The starting design is a 66-residue minibinder that lays two helices and their connecting loop against a nucleotidyltransferase from Acidobacteriota.

Target sequence: MQSLSTIIEAPLKLLRRYEVESVIIGGVAATLYGSAQLTNDLDVCYARNPANLERLADALQSVHARLRGAPEDIPFILDAETLRRGLNFAFTTDIGTLDLLGEVRGVGYYEDVLVGSVTYELFNYRFPIIDIGKLIIAKRVAGRPKDLIAIPELEAIQERQLMDRSKQA

Starting binder sequence: MKYKLSKEEEKALKKIKKLFRKFLKFFEKNFNGDSRYQKDFVFNQLKKFYKGKYSDDFFEALYKSL

Predicted complex (target, then binder):
């Protein structure tokens, strides 16, 4: 099937090209922490300030974003106002799927999600990744079977990071 | 004196309300079920889609009927 790179490279480069303020969350964040669970979508938490919404709308328009799974007769007009009035979106685009969360339940908005984020270098750009503790909270609150299954693995990863830090102290 | 919808507008109102319910159901199923934000979101999308086809009074009547 698809590798992680195939799933995330084009969407992340798009977000960087348009200077979209966002934090990597969800299954991709889990994979970057070392989770073995498979993921098919890039999830990010996006900043909702007016300038960022304009940049995000431009990015999404450039790749002809459509609401994933929407019936053909449902109209959808994509612009910054649409993003401002909405909150969370799941898109299909010319370059793959992209899920955009304005709020991560259990954690908060972009500003809350950004605090404590870990910076990863991907494709020669730096991207913030949601804190692993916040990732666990978000999965527990989401409560889907796949989210709940991921929690013990993430907790073990988190515990190993804490032990490694205490050994190096 | 209140604005009265034409017969054409009354028929359009019924059709658009059906589309509203269909779109709202889709959005609730796929976007966490916050019906307050989803109602205003869907109304705004329909207003944009039908821009220029109906009067402001029509859209006010539509909104009040939701």

The binder's first helix sets Lys22, Phe23 and Phe26 along a target loop running from Leu67 to Pro75. Phe31, in the binder's connecting loop, rests on the target strand at Asn88 to Ala90. The second helix brings Phe41, Gln45 and Lys48 against target residues around Ile77 and Thr82. All structures and effects here come from computer predictions, with nothing measured. Every mutation is in the binder, and each mutant is made from, and compared with, the best design so far.

Q: Does predicted binding rise after K22I?

A: No, it falls. Lys22 lies against the target's Pro71 and forms a salt bridge with Asp73. Isoleucine cannot supply that charge, which may explain the decline, though the mutant has no reliable pose to inspect.

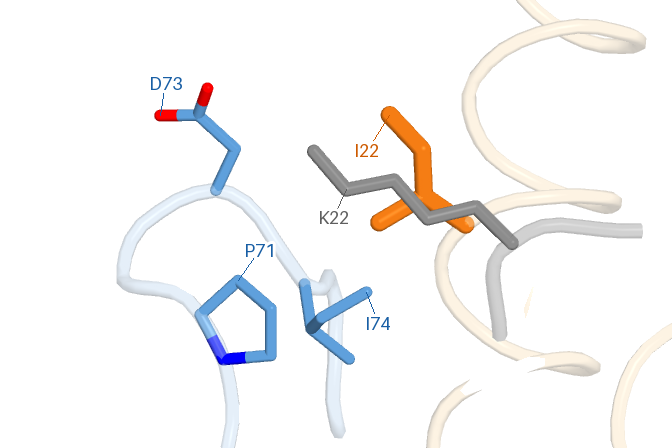
K22I beside target Pro71, Asp73 and Ile74, with the old side chain gray, the new one orange and target residues blue. Only one of the repeated predictions is pictured each time, with dashes for its possible hydrogen bonds; the text counts only contacts that most of the models share.

Q: If you try K48R, what would you anticipate for binding?

A: A predicted improvement. Like lysine, arginine touches the target's Ile77, pairs with Asp79 and Glu81, and hydrogen bonds to Thr82. It also packs against Glu81, so its longer reach and broader charged tip may suit this acidic patch. K48R is carried forward.

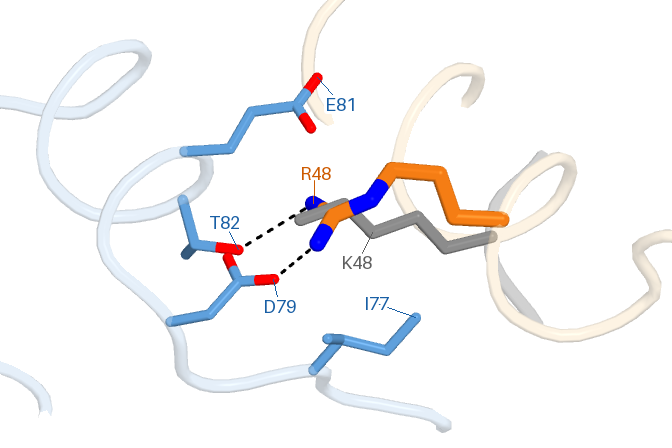
K48R with target Ile77, Asp79, Glu81 and Thr82.

Q: Can I make F23S and F41P without losing predicted binding?

A: No, it likely drops. Phe23 covers the target's Ile74, Pro75 and Phe76, whereas serine reaches only Ile74. Proline, which can also strain a helix, holds none of Phe41's contacts with target Phe76, Thr82, Arg85 and Gly86. Either loss could be responsible.

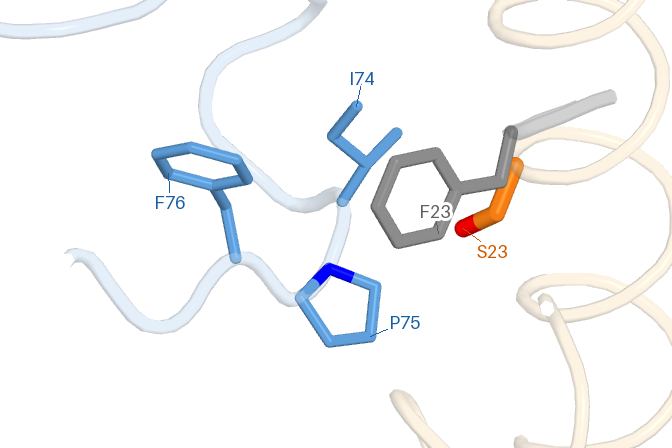
F23S with target Ile74, Pro75 and Phe76.

Q: Is modelled binding preserved, improved or reduced following R48N?

A: Greatly reduced, and the mutant's placement is uncertain. Asparagine is short and neutral, so it presumably cannot replace arginine's salt bridges to the target's Asp79 and Glu81.

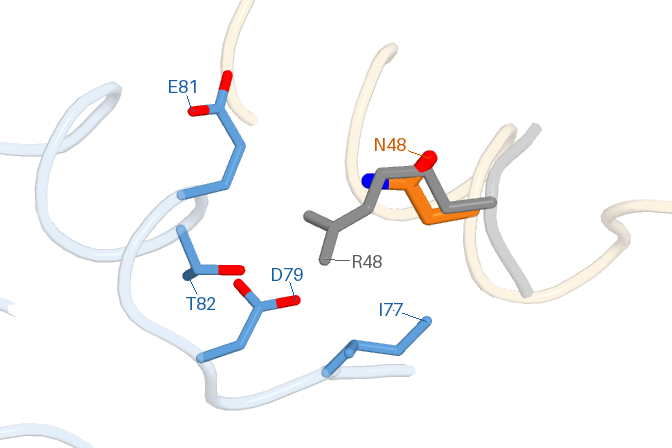
R48N with target Ile77, Asp79, Glu81 and Thr82.

Q: Does predicted binding rise after Y37H and F41D?

A: No, it falls sharply. Position 37 has no lasting target contact with either side chain. Asp41 gains a salt bridge to the target's Arg85 but gives up packing on Phe76, Thr82 and Gly86. One charge pair seems a poor trade for the ring, though Y37H may contribute.

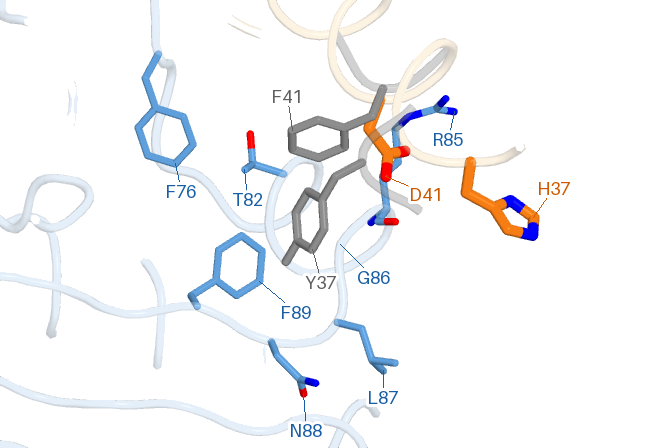
F41D and Y37H near target Phe76, Thr82, Arg85 and Gly86.

Q: What would you expect for binding with R36Y and R48M?

A: A large predicted decline. Position 36 makes no steady contact before or after. Met48 still touches the target's Ile77 but loses both salt bridges and the hydrogen bond to Thr82, suggesting that length without charge is not enough.

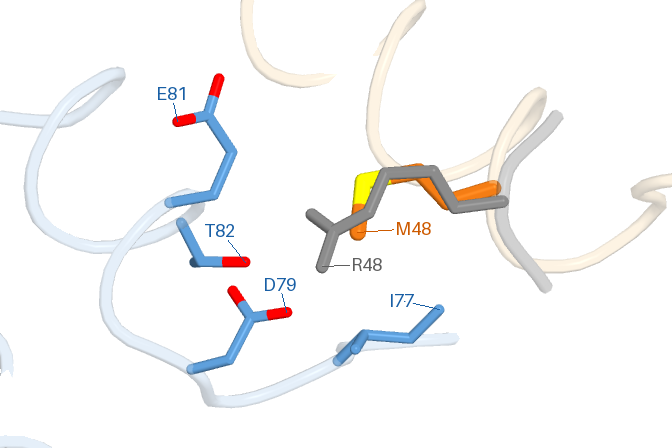
R48M with target Ile77, Asp79, Glu81 and Thr82.

Q: Can I introduce Y37R and Q45Y and expect to keep binding?

A: No, predicted binding drops steeply. Tyr37 has no regular partner, but Gln45 hydrogen bonds to the target's Thr82 and the backbone of Ile77. A bulky tyrosine may not fit there, although without a trustworthy pose neither mutation can be singled out.

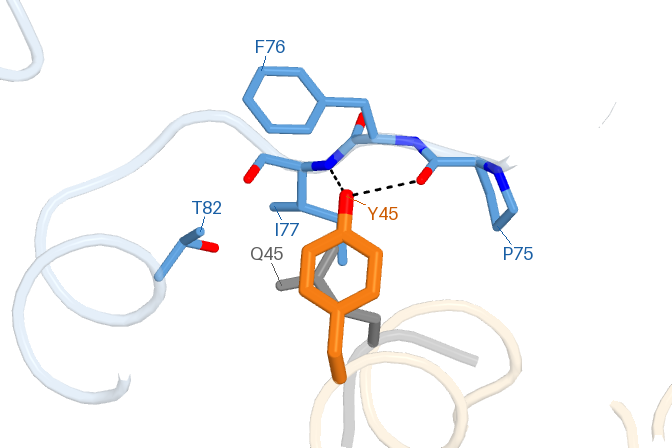
Q45Y with target Pro75, Phe76, Ile77 and Thr82.

Q: Following R48Q, is computed binding preserved, improved or reduced?

A: Strongly reduced. Glutamine keeps only the contact with the target's Ile77, losing the links to Asp79, Glu81 and Thr82. This single mutation suggests that a polar side chain cannot stand in for a positive one here.

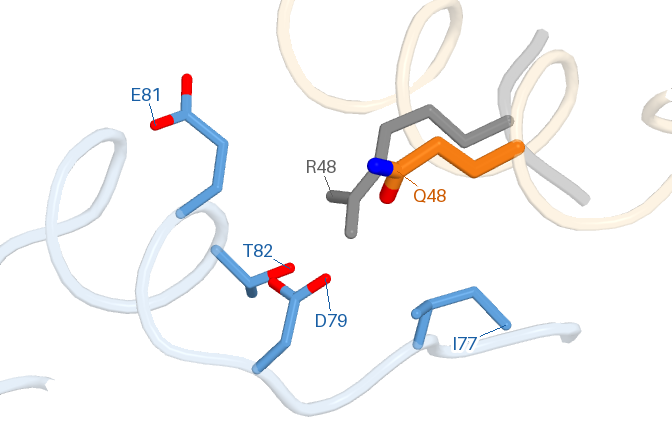
R48Q with target Ile77, Asp79, Glu81 and Thr82.

Q: Does modelled binding rise after F26Y and N32D?

A: Yes, it rises. Tyr26 keeps the ring's packing on target Leu67 through Ala70 and adds a hydrogen bond to the backbone of Arg68. Asp32 forms a salt bridge with target Arg105, where asparagine had no stable contact. Either could account for the gain, and both are carried forward.

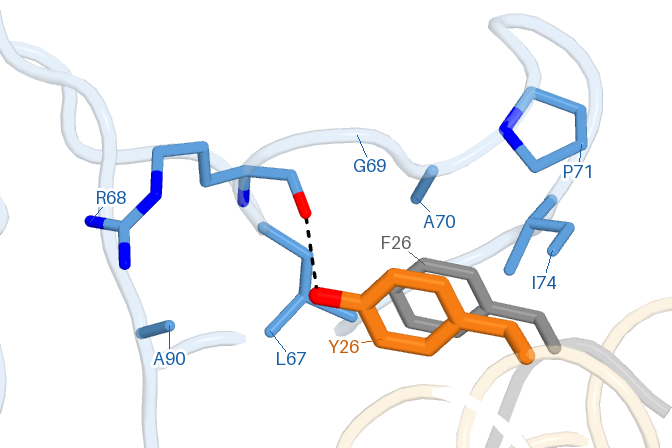
F26Y with target Leu67, Arg68, Gly69 and Ala70.

Q: If you try F41I and F49I, what would you anticipate?

A: A large decline in predicted binding. Ile41 retains the target's Thr82, Gly86 and Phe89 but loses Arg85, while Ile49 touches Pro75 and Ile77 just as phenylalanine does. A few binder contacts elsewhere come and go, but these modest changes do not fully explain so large a drop.

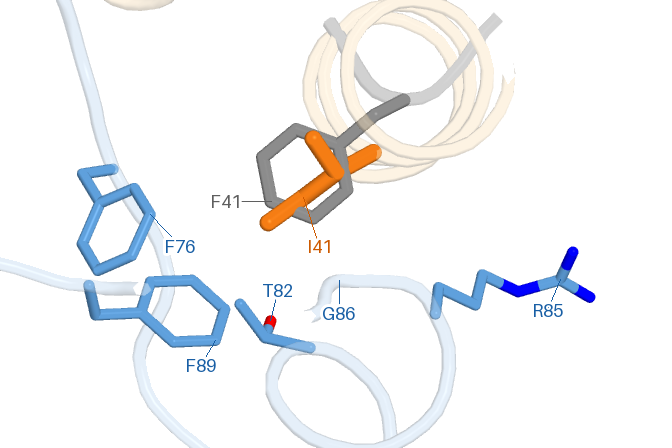
F41I with target Thr82, Arg85, Gly86 and Phe89.

Q: Can I make D32N and Q45S without giving up predicted binding?

A: No, it likely drops. Asn32 trades the salt bridge with target Arg105 for hydrogen bonds to Asn88 and Glu103. Ser45 only grazes Pro75 and Ile77, apparently too short for glutamine's hydrogen bonds to Ile77 and Thr82. Both changes may matter.

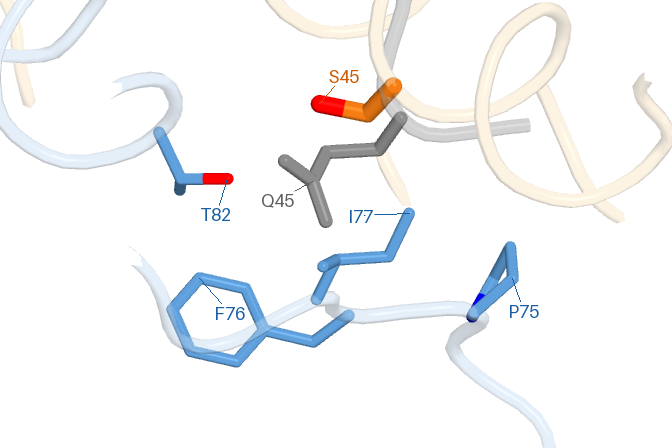
Q45S with target Pro75, Phe76, Ile77 and Thr82.

Q: Is predicted binding preserved, improved or reduced following R48K and Y50L?

A: Greatly reduced. Lys48 pairs with the target's Asp79 and Glu81 but lacks arginine's packing on Glu81 and hydrogen bond to Thr82. That fits the earlier preference for arginine. Position 50 has no steady target contact either way, though an indirect effect of Y50L remains possible.

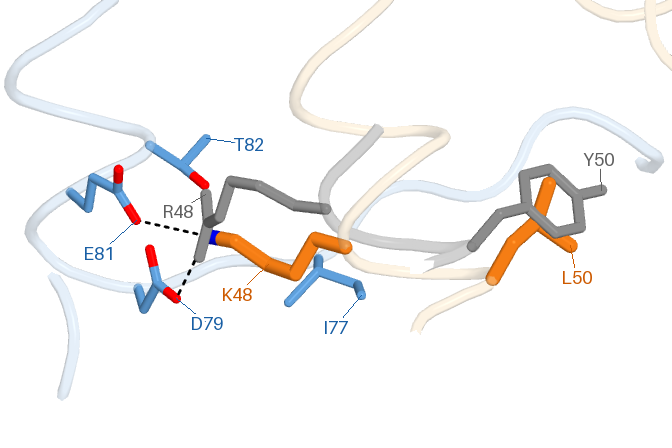
R48K and Y50L, with target Ile77, Asp79, Glu81 and Thr82.

Q: Does computed binding rise after F41G?

A: No, it falls. Phe41 spans the target's Thr82, Arg85, Gly86 and Phe89, while glycine merely brushes Arg85. Made alone, this mutation supports a role for the ring, although glycine may also loosen the helix.

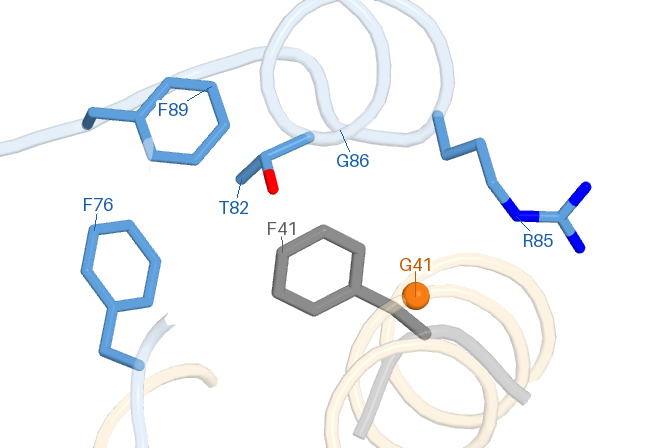
F41G with target Thr82, Arg85, Gly86 and Phe89.

Q: What would you expect for binding with F31Y and L46I?

A: A predicted improvement. Tyr31 stays against the target's Asn88 and Phe89, and packing on Ala90 gives way to a hydrogen bond with its backbone. Ile46 makes fainter contact with target Pro75 than leucine does. The new bond is a plausible cause, but neither mutation is tested alone. Both are carried forward.

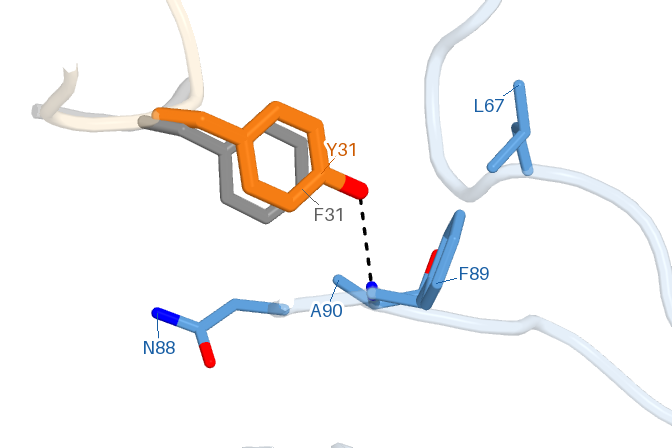
F31Y with target Leu67, Asn88, Phe89 and Ala90.

Q: Can I introduce F23W and Y26F and expect binding to hold?

A: No, predicted binding drops. Trp23 keeps the packing on target Leu67, Ile74, Pro75 and Phe76 and adds a hydrogen bond to Pro75's backbone. Phe26 loses its hold on target Arg68, and binder Tyr31 and Phe41 each shed a contact. The missing hydroxyl or the larger ring could be the cause.

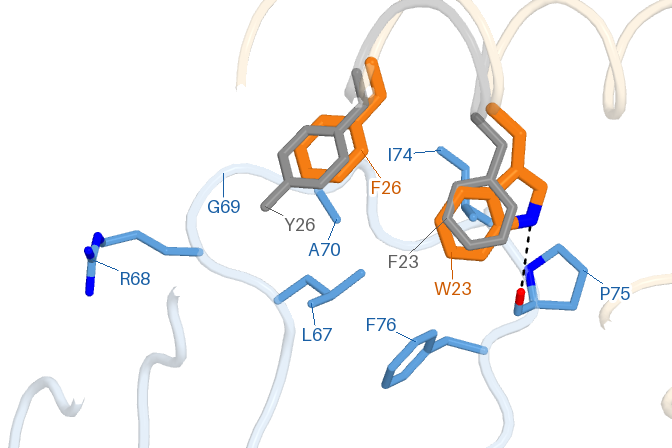
Y26F and F23W along target Leu67 to Ala70 and Ile74 to Phe76.

Q: Following F23L and Y37I, is modelled binding preserved, improved or reduced?

A: Reduced. Leu23 reaches only the target's Ile74, losing Leu67, Pro75 and Phe76, and Ile37 loses tyrosine's faint contact with target Arg85. The thinner coverage at position 23 seems the likelier explanation.

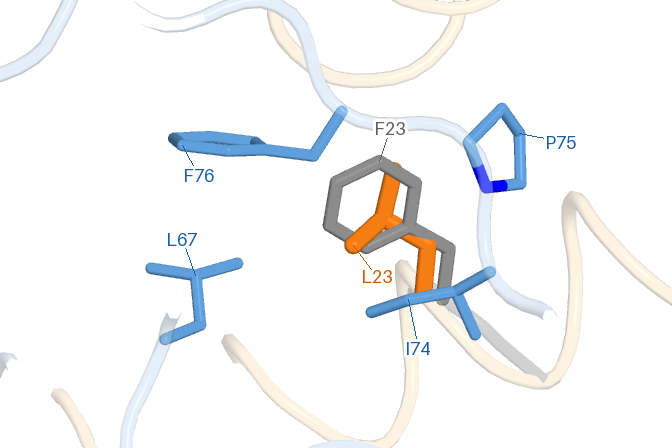
F23L with target Leu67, Ile74, Pro75 and Phe76.

The best design overall carries F26Y, F31Y, N32D, L46I and K48R. It is predicted to bind far better than the start, with a confidently modelled interface.

Final binder sequence: MKYKLSKEEEKALKKIKKLFRKFLKYFEKNYDGDSRYQKDFVFNQIKRFYKGKYSDDFFEALYKSL

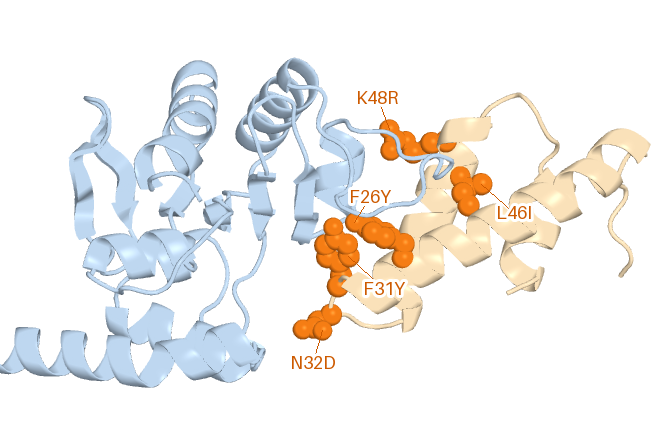
The final complex, with the target pale blue, the binder pale orange and side chains that differ from the start as orange spheres.

Against this target, the predictions favor aromatic packing supported by well-placed polar groups. Binder Phe23 covers the hydrophobic target loop around Ile74 to Phe76, and Phe41 covers Thr82, Arg85, Gly86 and Phe89, with Phe49 adding contact at Pro75 and Ile77. Tyrosines at binder positions 26 and 31 combine packing with hydrogen bonds to the target backbone at Arg68 and Ala90, while Gln45 has the reach to link the Ile77 backbone and Thr82.

The predictions also favor complementary charges: binder Arg48 at the target's Asp79 and Glu81, Lys22 at Asp73, and Asp32 at Arg105. Support is most direct for positions 22, 41 and 48, since the others change only in pairs. Avoid neutral side chains at 48, removing the charge at 22, shrinking the rings at 23 and 41, and replacing Gln45 with something much shorter or bulkier.